Client: The target is adenosylmethionine decarboxylase from Leptospira: MSIINTQGPVRPILSKPGQVPAENGQPGFEFYGRHLMTDFVGCQIDLDDAERISRDMEEAIQSIGATILNKVEHRFDPHGVTILFLLSESHASIHTYPEYGSCFLDIFTCGKTIDVIPFGTYLQKLWKPERVINRYEERSA

The starting minibinder is: GEELMEEFYDRFALTPEDRAIVEKYSDAFQELYDAAIDGDFDKADKIIKKRLKGNPMAVLLGESFAIFMEDVVEKAAAQ

Structure prediction before any mutation:
Amino acid sequence: MSIINTQGPVRPILSKPGQVPAENGQPGFEFYGRHLMTDFVGCQIDLDDAERISRDMEEAIQSIGATILNKVEHRFDPHGVTILFLLSESHASIHTYPEYGSCFLDIFTCGKTIDVIPFGTYLQKLWKPERVINRYEERSA
Amino acid sequence: GEELMEEFYDRFALTPEDRAIVEKYSDAFQELYDAAIDGDFDKADKIIKKRLKGNPMAVLLGESFAIFMEDVVEKAAAQ
Repeated sequence: MSIINTQGPVRPILSKPGQVPAENGQPGFEFYGRHLMTDFVGCQIDLDDAERISRDMEEAIQSIGATILNKVEHRFDPHGVTILFLLSESHASIHTYPEYGSCFLDIFTCGKTIDVIPFGTYLQKLWKPERVINRYEERSA
Repeated sequence: GEELMEEFYDRFALTPEDRAIVEKYSDAFQELYDAAIDGDFDKADKIIKKRLKGNPMAVLLGESFAIFMEDVVEKAAAQ
């Protein structure tokens, strides 16, 4: 088995996220998103309480000006909750592990009008996790 | 202090890249610390919005630091 070739196709003119090179006077395709992924460990609420989690998630989503179109929820045996929110702007989701007081959260919004950072910090204030791991990406092509 | 910053780094799992951002904005984070010690979290919010707004990770880290400091101040007041 050969080593993967490090001289594979290179795109040295790839634009930065949120940029599309103009050429021939024709616009390129451009779309943009903001994605926060945040993990909590050691939350001070019961992460098997789907009703509380759903309520707090809805408040956090609404606080950043996003619009909830639909919600899908599933409770796992013996414990754990998954909630997916369809937003006008894309989605938000949570997956809980009550045995660790932990959860994986994410929120993705299309466009440049909504700041997703306050979604994460709103929930941090409510759930008071002992530890938080954050990743934030601005996504474009 | 120095011990407080290490506690913040640990609780919020700051990577070396995150810590570099805190260092880049060290004057702003010092102002945040001072505002938090004074209990003036409205001022802390204004500092974040004014000094950090050009860098989303800096904003996230600044907001996280303010939350952390609020907890620290509340616990100190309860003793």

Consultant: All structures and outcomes here come from computation, and no affinity has been measured.

Client: What does R11N+A13D+E63Y do to the binder?

Consultant: Computed binding goes down, and the variant has no reliable placement on the target. The binder's R11, in helix 1, had hydrogen-bonded to the backbone of target P129 and V132 and rested against E130. Its A13 only grazed the target, while E63, in helix 4, lay against target T121. Asparagine lacks arginine's reach and charge, but any of these mutations could be responsible.

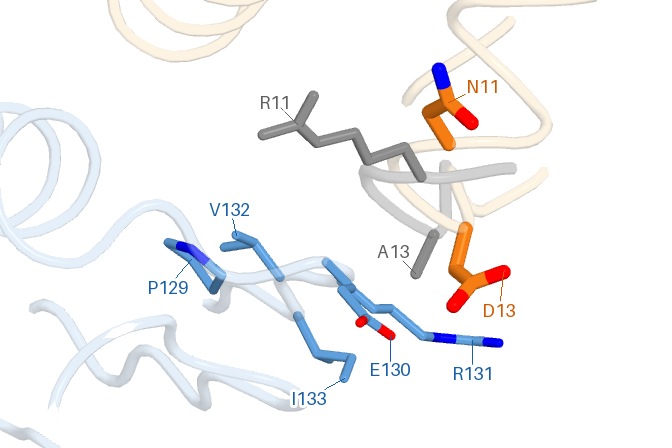
R11N and A13D near target P129 to I133, with the variant laid onto the earlier pose, old side chains gray, new ones orange and target residues blue. Throughout, dashed lines are the polar contacts of just the one model drawn; the discussion ignores those that don't recur across predictions.

Client: And L60Q+E63T+E70A?

Consultant: Computed binding drops, again without a trustworthy pose. All these positions lie in helix 4. L60 packed against target I117 and N134, E63 against T121, and E70 formed a salt bridge with K125. Making the leucine polar and removing that charge plausibly both hurt.

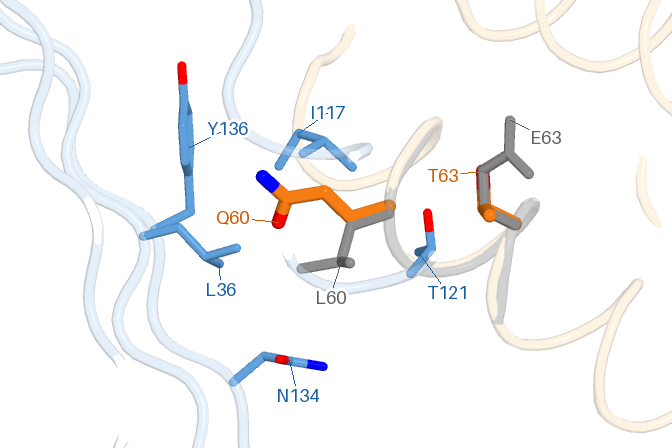
L60Q and E63T, laid onto the earlier pose, near target I117, T121 and N134.

Client: How about R11K+S64Q?

Consultant: Computed binding falls, and the pose is uncertain. Lysine keeps the charge but lacks arginine's spread of hydrogen-bond donors for target P129. Glutamine adds bulk where S64, in helix 4, only brushed target Q124 and N134. Their effects can't be separated here.

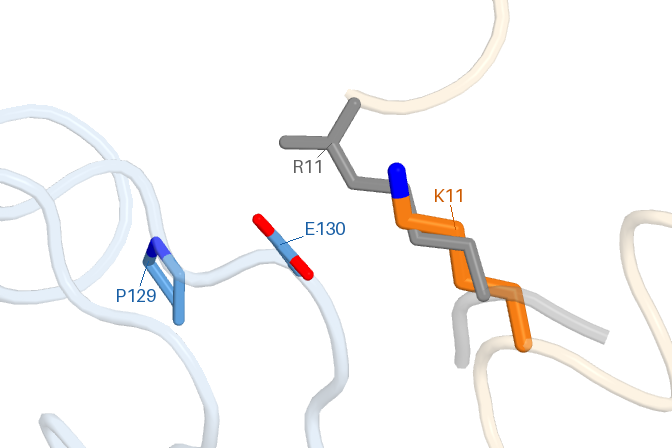
R11K beside target P129 and E130.

Client: What happens with Y9K+F12Y+E63N?

Consultant: Computed binding goes up, and this becomes the incumbent. F12, in helix 1, packed on target V132. Tyrosine keeps that contact, adds R131 and hydrogen-bonds to Q124. N63 still rests on target T121 and now hydrogen-bonds to it, while position 9 makes no lasting contact either way.

Elsewhere, binder S64 bonds to Q124, M57 meets N134 and L60 reaches L36, although R11 loses its bonds to the target backbone and I67 leaves T121. The new polar contacts may explain the gain, but no single mutation can be credited.

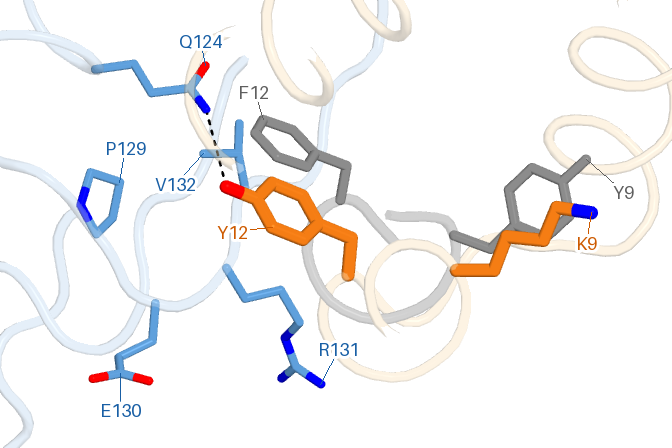
F12Y and Y9K, with target Q124, R131 and V132.

Client: From there, D18Q+N63E+S64N?

Consultant: Computed binding holds about level, so the incumbent stays. Q18, in helix 2, gains a hydrogen bond to the backbone of target N134, and N64 bonds to both Q124 and N134. However, E63 gives up the bond to T121, and binder L60 leaves target L36. The gains and losses may cancel.

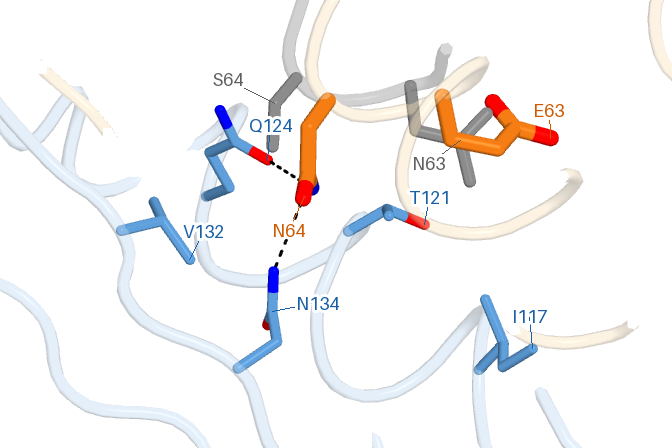
S64N and N63E among target T121, Q124 and N134.

Client: What about A13T+D45V+E74Y?

Consultant: Computed binding hardly moves. The loop residue A13 loses its packing on target R131, and E74, in helix 4, its salt bridge with K128. Position 45, in helix 3, has no steady contact before or after. Binder L14 picks up R131 and I133, and Y12 trades Q124 for the P129 backbone. The lost contacts appear replaceable, but the mutations aren't kept.

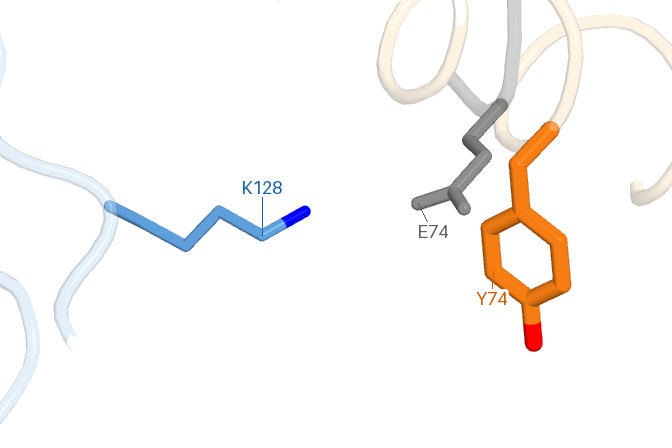
E74Y near target K128.

Client: And R11E+M57V?

Consultant: Computed binding goes down sharply, leaving no dependable pose. R11 lay against target E130, so glutamate would put like charges together. Valine, shorter and branched, may also lose the contact that M57 made from helix 4 to target N134.

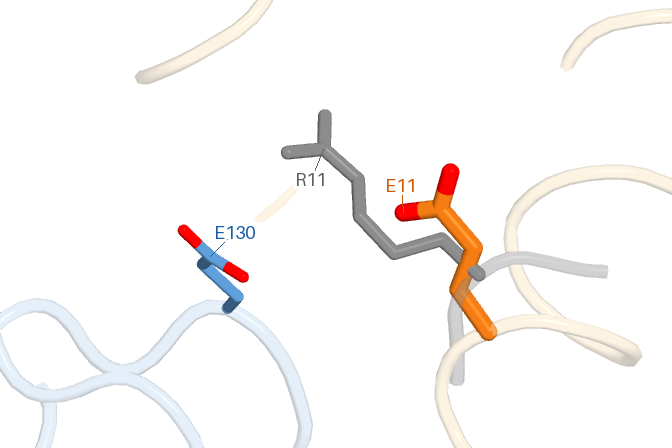
R11E beside target E130.

Client: What does S64Q do alone?

Consultant: It sends computed binding steeply down, and the binder can't be placed with confidence. Serine hydrogen-bonded to target Q124. Since asparagine was tolerated here alongside other mutations, I infer that the site accepts a short polar side chain and glutamine is too long.

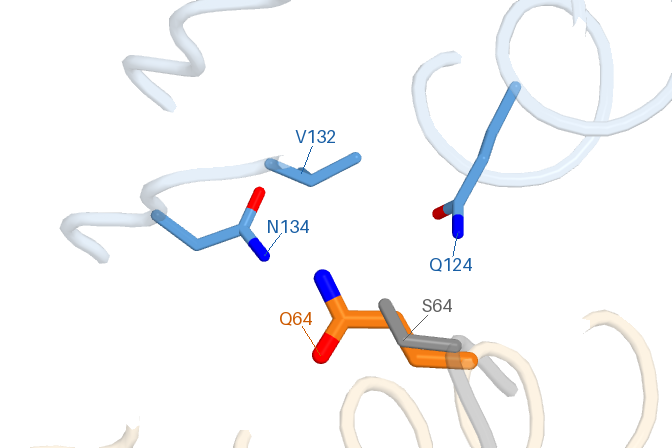
S64Q among target Q124, V132 and N134.

Client: How does A13Q+S64M fare?

Consultant: Computed binding falls a long way, with no settled pose. Methionine is long and can't replace serine's hydrogen bond to target Q124, which fits the size argument. Glutamine at 13 could also disturb the packing on target R131.

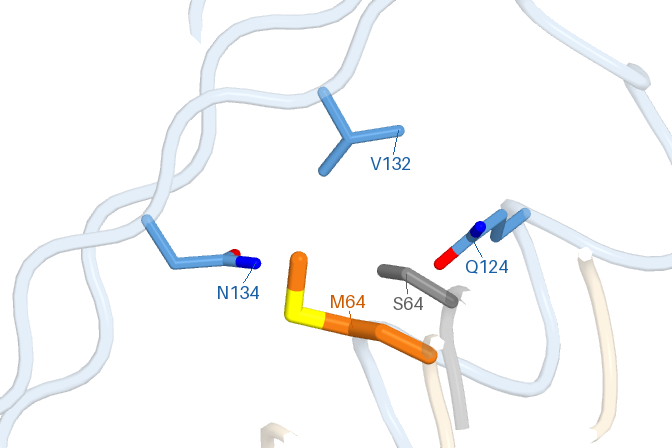
S64M with target Q124, V132 and N134.

Client: And R11A+S64M?

Consultant: Another large drop in computed binding, and the pose is again unresolved. Alanine removes the long side chain that lay against target E130. S64M is common to this variant and the previous one, making it a suspect, though neither isolates it.

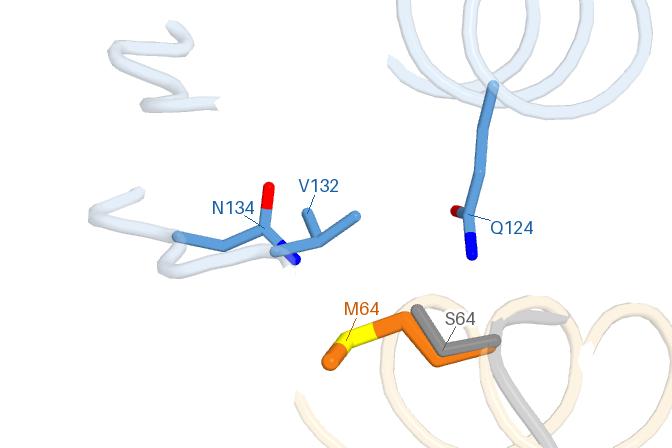
S64M, laid onto the earlier pose, near target Q124, V132 and N134.

Client: What about I67M?

Consultant: Computed binding is essentially unchanged, and the incumbent stands. From helix 4, isoleucine packed against target Q124 and K125, and methionine extends that to K128. Binder D45 gains a salt bridge with K125 and P56 touches I117, but E74 loses its bridge with K128, and Y12 swaps Q124 for the E130 backbone. Either hydrophobic side chain seems to suit the carbon stems of these target residues.

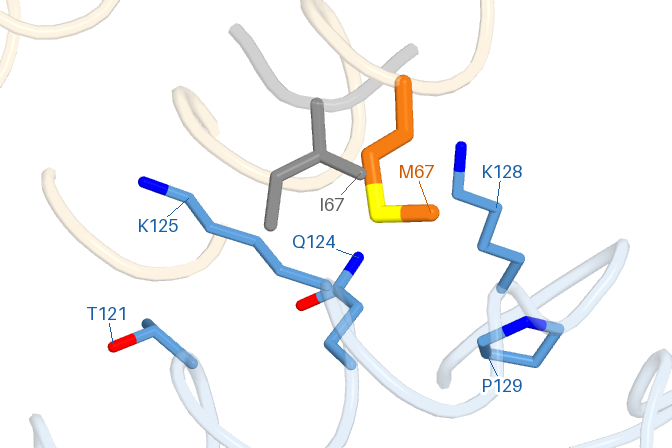
I67M against target Q124, K125 and K128.

Client: How about P56M+M57L+E74M?

Consultant: Computed binding plunges, and no convincing pose emerges. In helix 4, P56 packed on target Y136, M57 on N134, and E74 paired with K128. That salt bridge has been lost before at little cost, so I suspect the reshaping at 56 and 57.

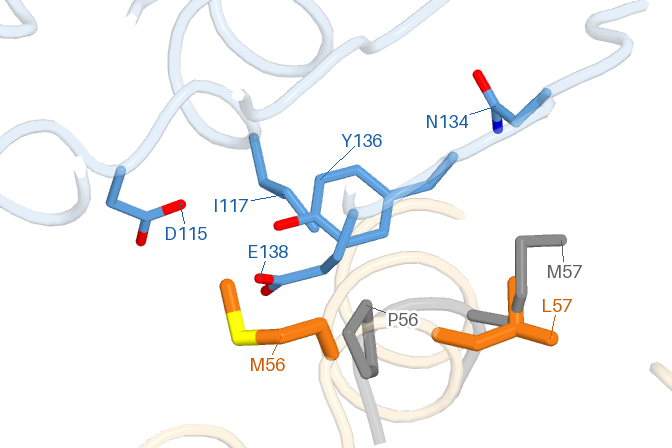
P56M and M57L near target I117, N134 and Y136.

Client: What comes of L14N+N63L?

Consultant: Computed binding rises, giving a new incumbent. Leucine at 63 can't hydrogen-bond to target T121 but still packs there, which may suit threonine's methyl group. In the loop, L14 had no steady contact, and N14 just skims target R131 to I133.

The pose shifts, and binder R11 now bonds to the backbone of P129, E130 and V132, while Y12 loses its bond to Q124 and L60 leaves L36. The backbone bonding may matter most, though either mutation could have brought it about.

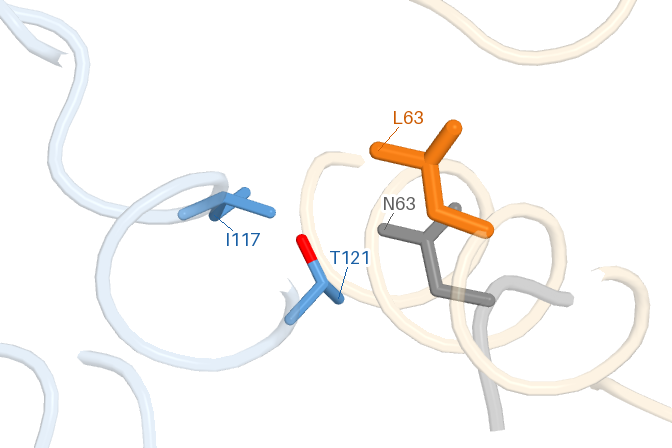
N63L near target I117 and T121.

Client: And L32I?

Consultant: Up goes computed binding, and this mutation is carried forward. Position 32, in helix 2, has no steady target contact as either residue, so contacts don't explain the gain. The pose shifts, perhaps because the binder's helices pack differently.

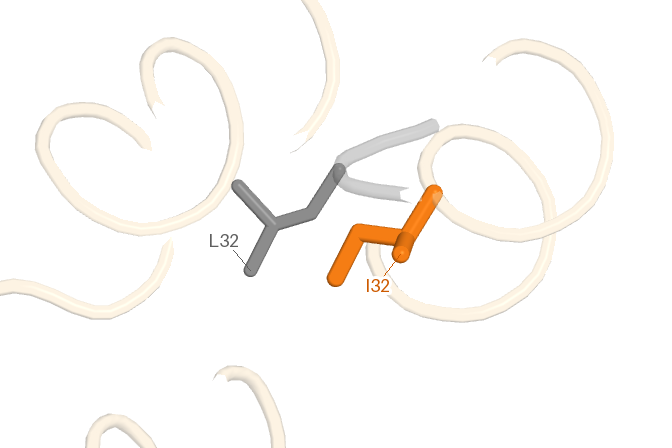
L32I, with no target residue close enough to be drawn.

Client: What does P56I do?

Consultant: It takes computed binding down. Isoleucine keeps proline's contact with target Y136 and adds I117, but the neighbouring binder M57 loses its own packing on Y136. Proline's compact, rigid ring may position this part of helix 4 better.

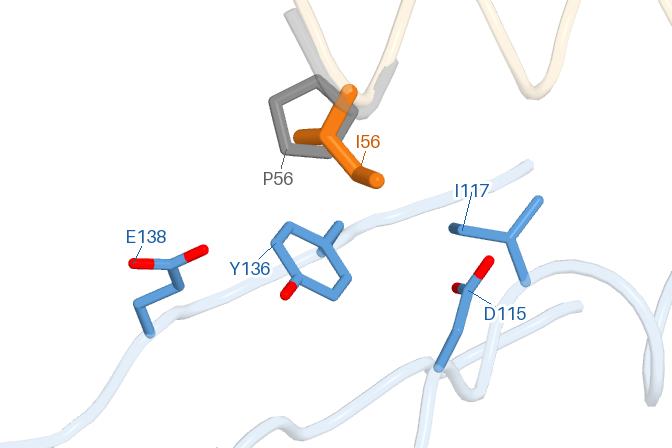
P56I near target I117 and Y136.

Client: And R11H+E70Q?

Consultant: Computed binding declines. H11 keeps the bonds to the backbone of target E130 and V132, but loses the P129 bond and the packing on E130. Q70 turns the salt bridge with target K125 into a neutral hydrogen bond, and binder S64 loses its backbone bond to Q124. Either mutation could account for the decline.

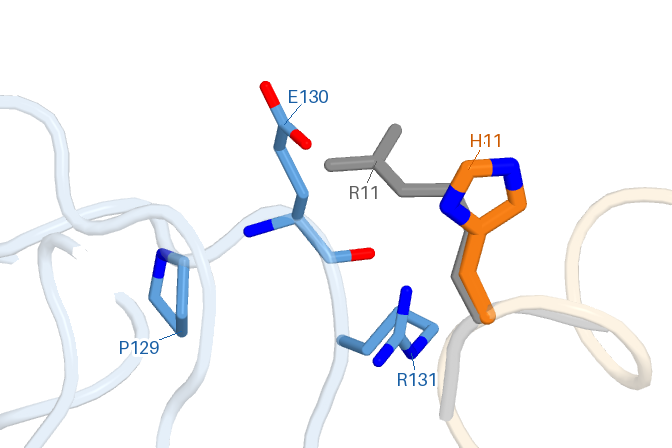
R11H beside target P129, E130 and R131.

Client: What about S64Q+I67T?

Consultant: Computed binding goes down heavily. Q64 keeps the bonds to target Q124, packs on it and adds a bond to N134. The smaller, more polar T67 touches Q124 and K125 but leaves T121, and binder M57 loses Y136. Given the earlier result for S64Q alone, crowding at 64 may outweigh its added contacts.

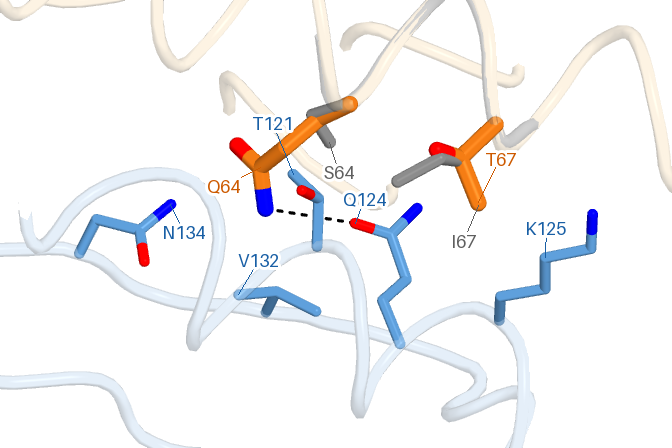
S64Q and I67T near target T121, Q124, K125 and N134, with the old binder laid onto the new pose.

Client: Which design comes out best overall?

Consultant: The one carrying Y9K+F12Y+L14N+L32I+E63L relative to the start. Its computed binding is far higher, and its interface is confidently predicted: GEELMEEFKDRYANTPEDRAIVEKYSDAFQEIYDAAIDGDFDKADKIIKKRLKGNPMAVLLGLSFAIFMEDVVEKAAAQ

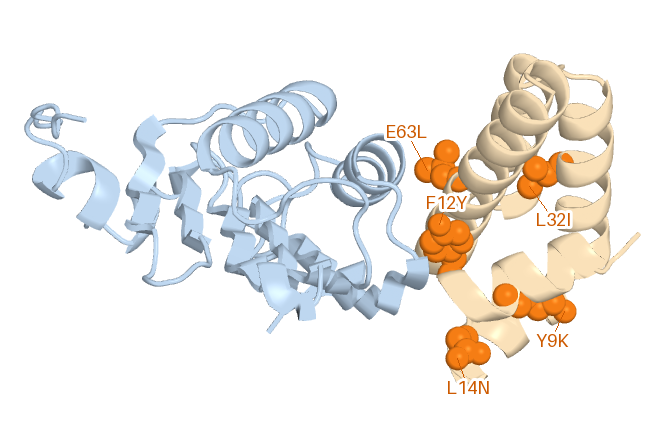
The final complex, with the target pale blue, the binder pale orange and side chains that differ from the start as orange spheres.

Client: So what does this target want from a binder?

Consultant: The predictions favor a grip from helices 1 and 4. In helix 1, arginine at 11 bonds to the target backbone at P129, E130 and V132, and tyrosine at 12 lies against Q124, R131 and V132. Every variant replacing R11 does worse, though always with other mutations present.

Along helix 4, they favor proline at 56 and methionine at 57 against target Y136, leucine at 60 against I117 and N134, leucine at 63 against T121, and isoleucine or methionine at 67 against K125. Position 64 wants a small polar side chain, such as serine, for target Q124. Acidic residues at 70 and 71 pair with target K125 and K128. Away from the interface, isoleucine is favored at 32.

The predictions argue against long side chains at 64, isoleucine at 56 and, less directly, against replacing R11, making 60 or 67 polar, or removing the charge at 70.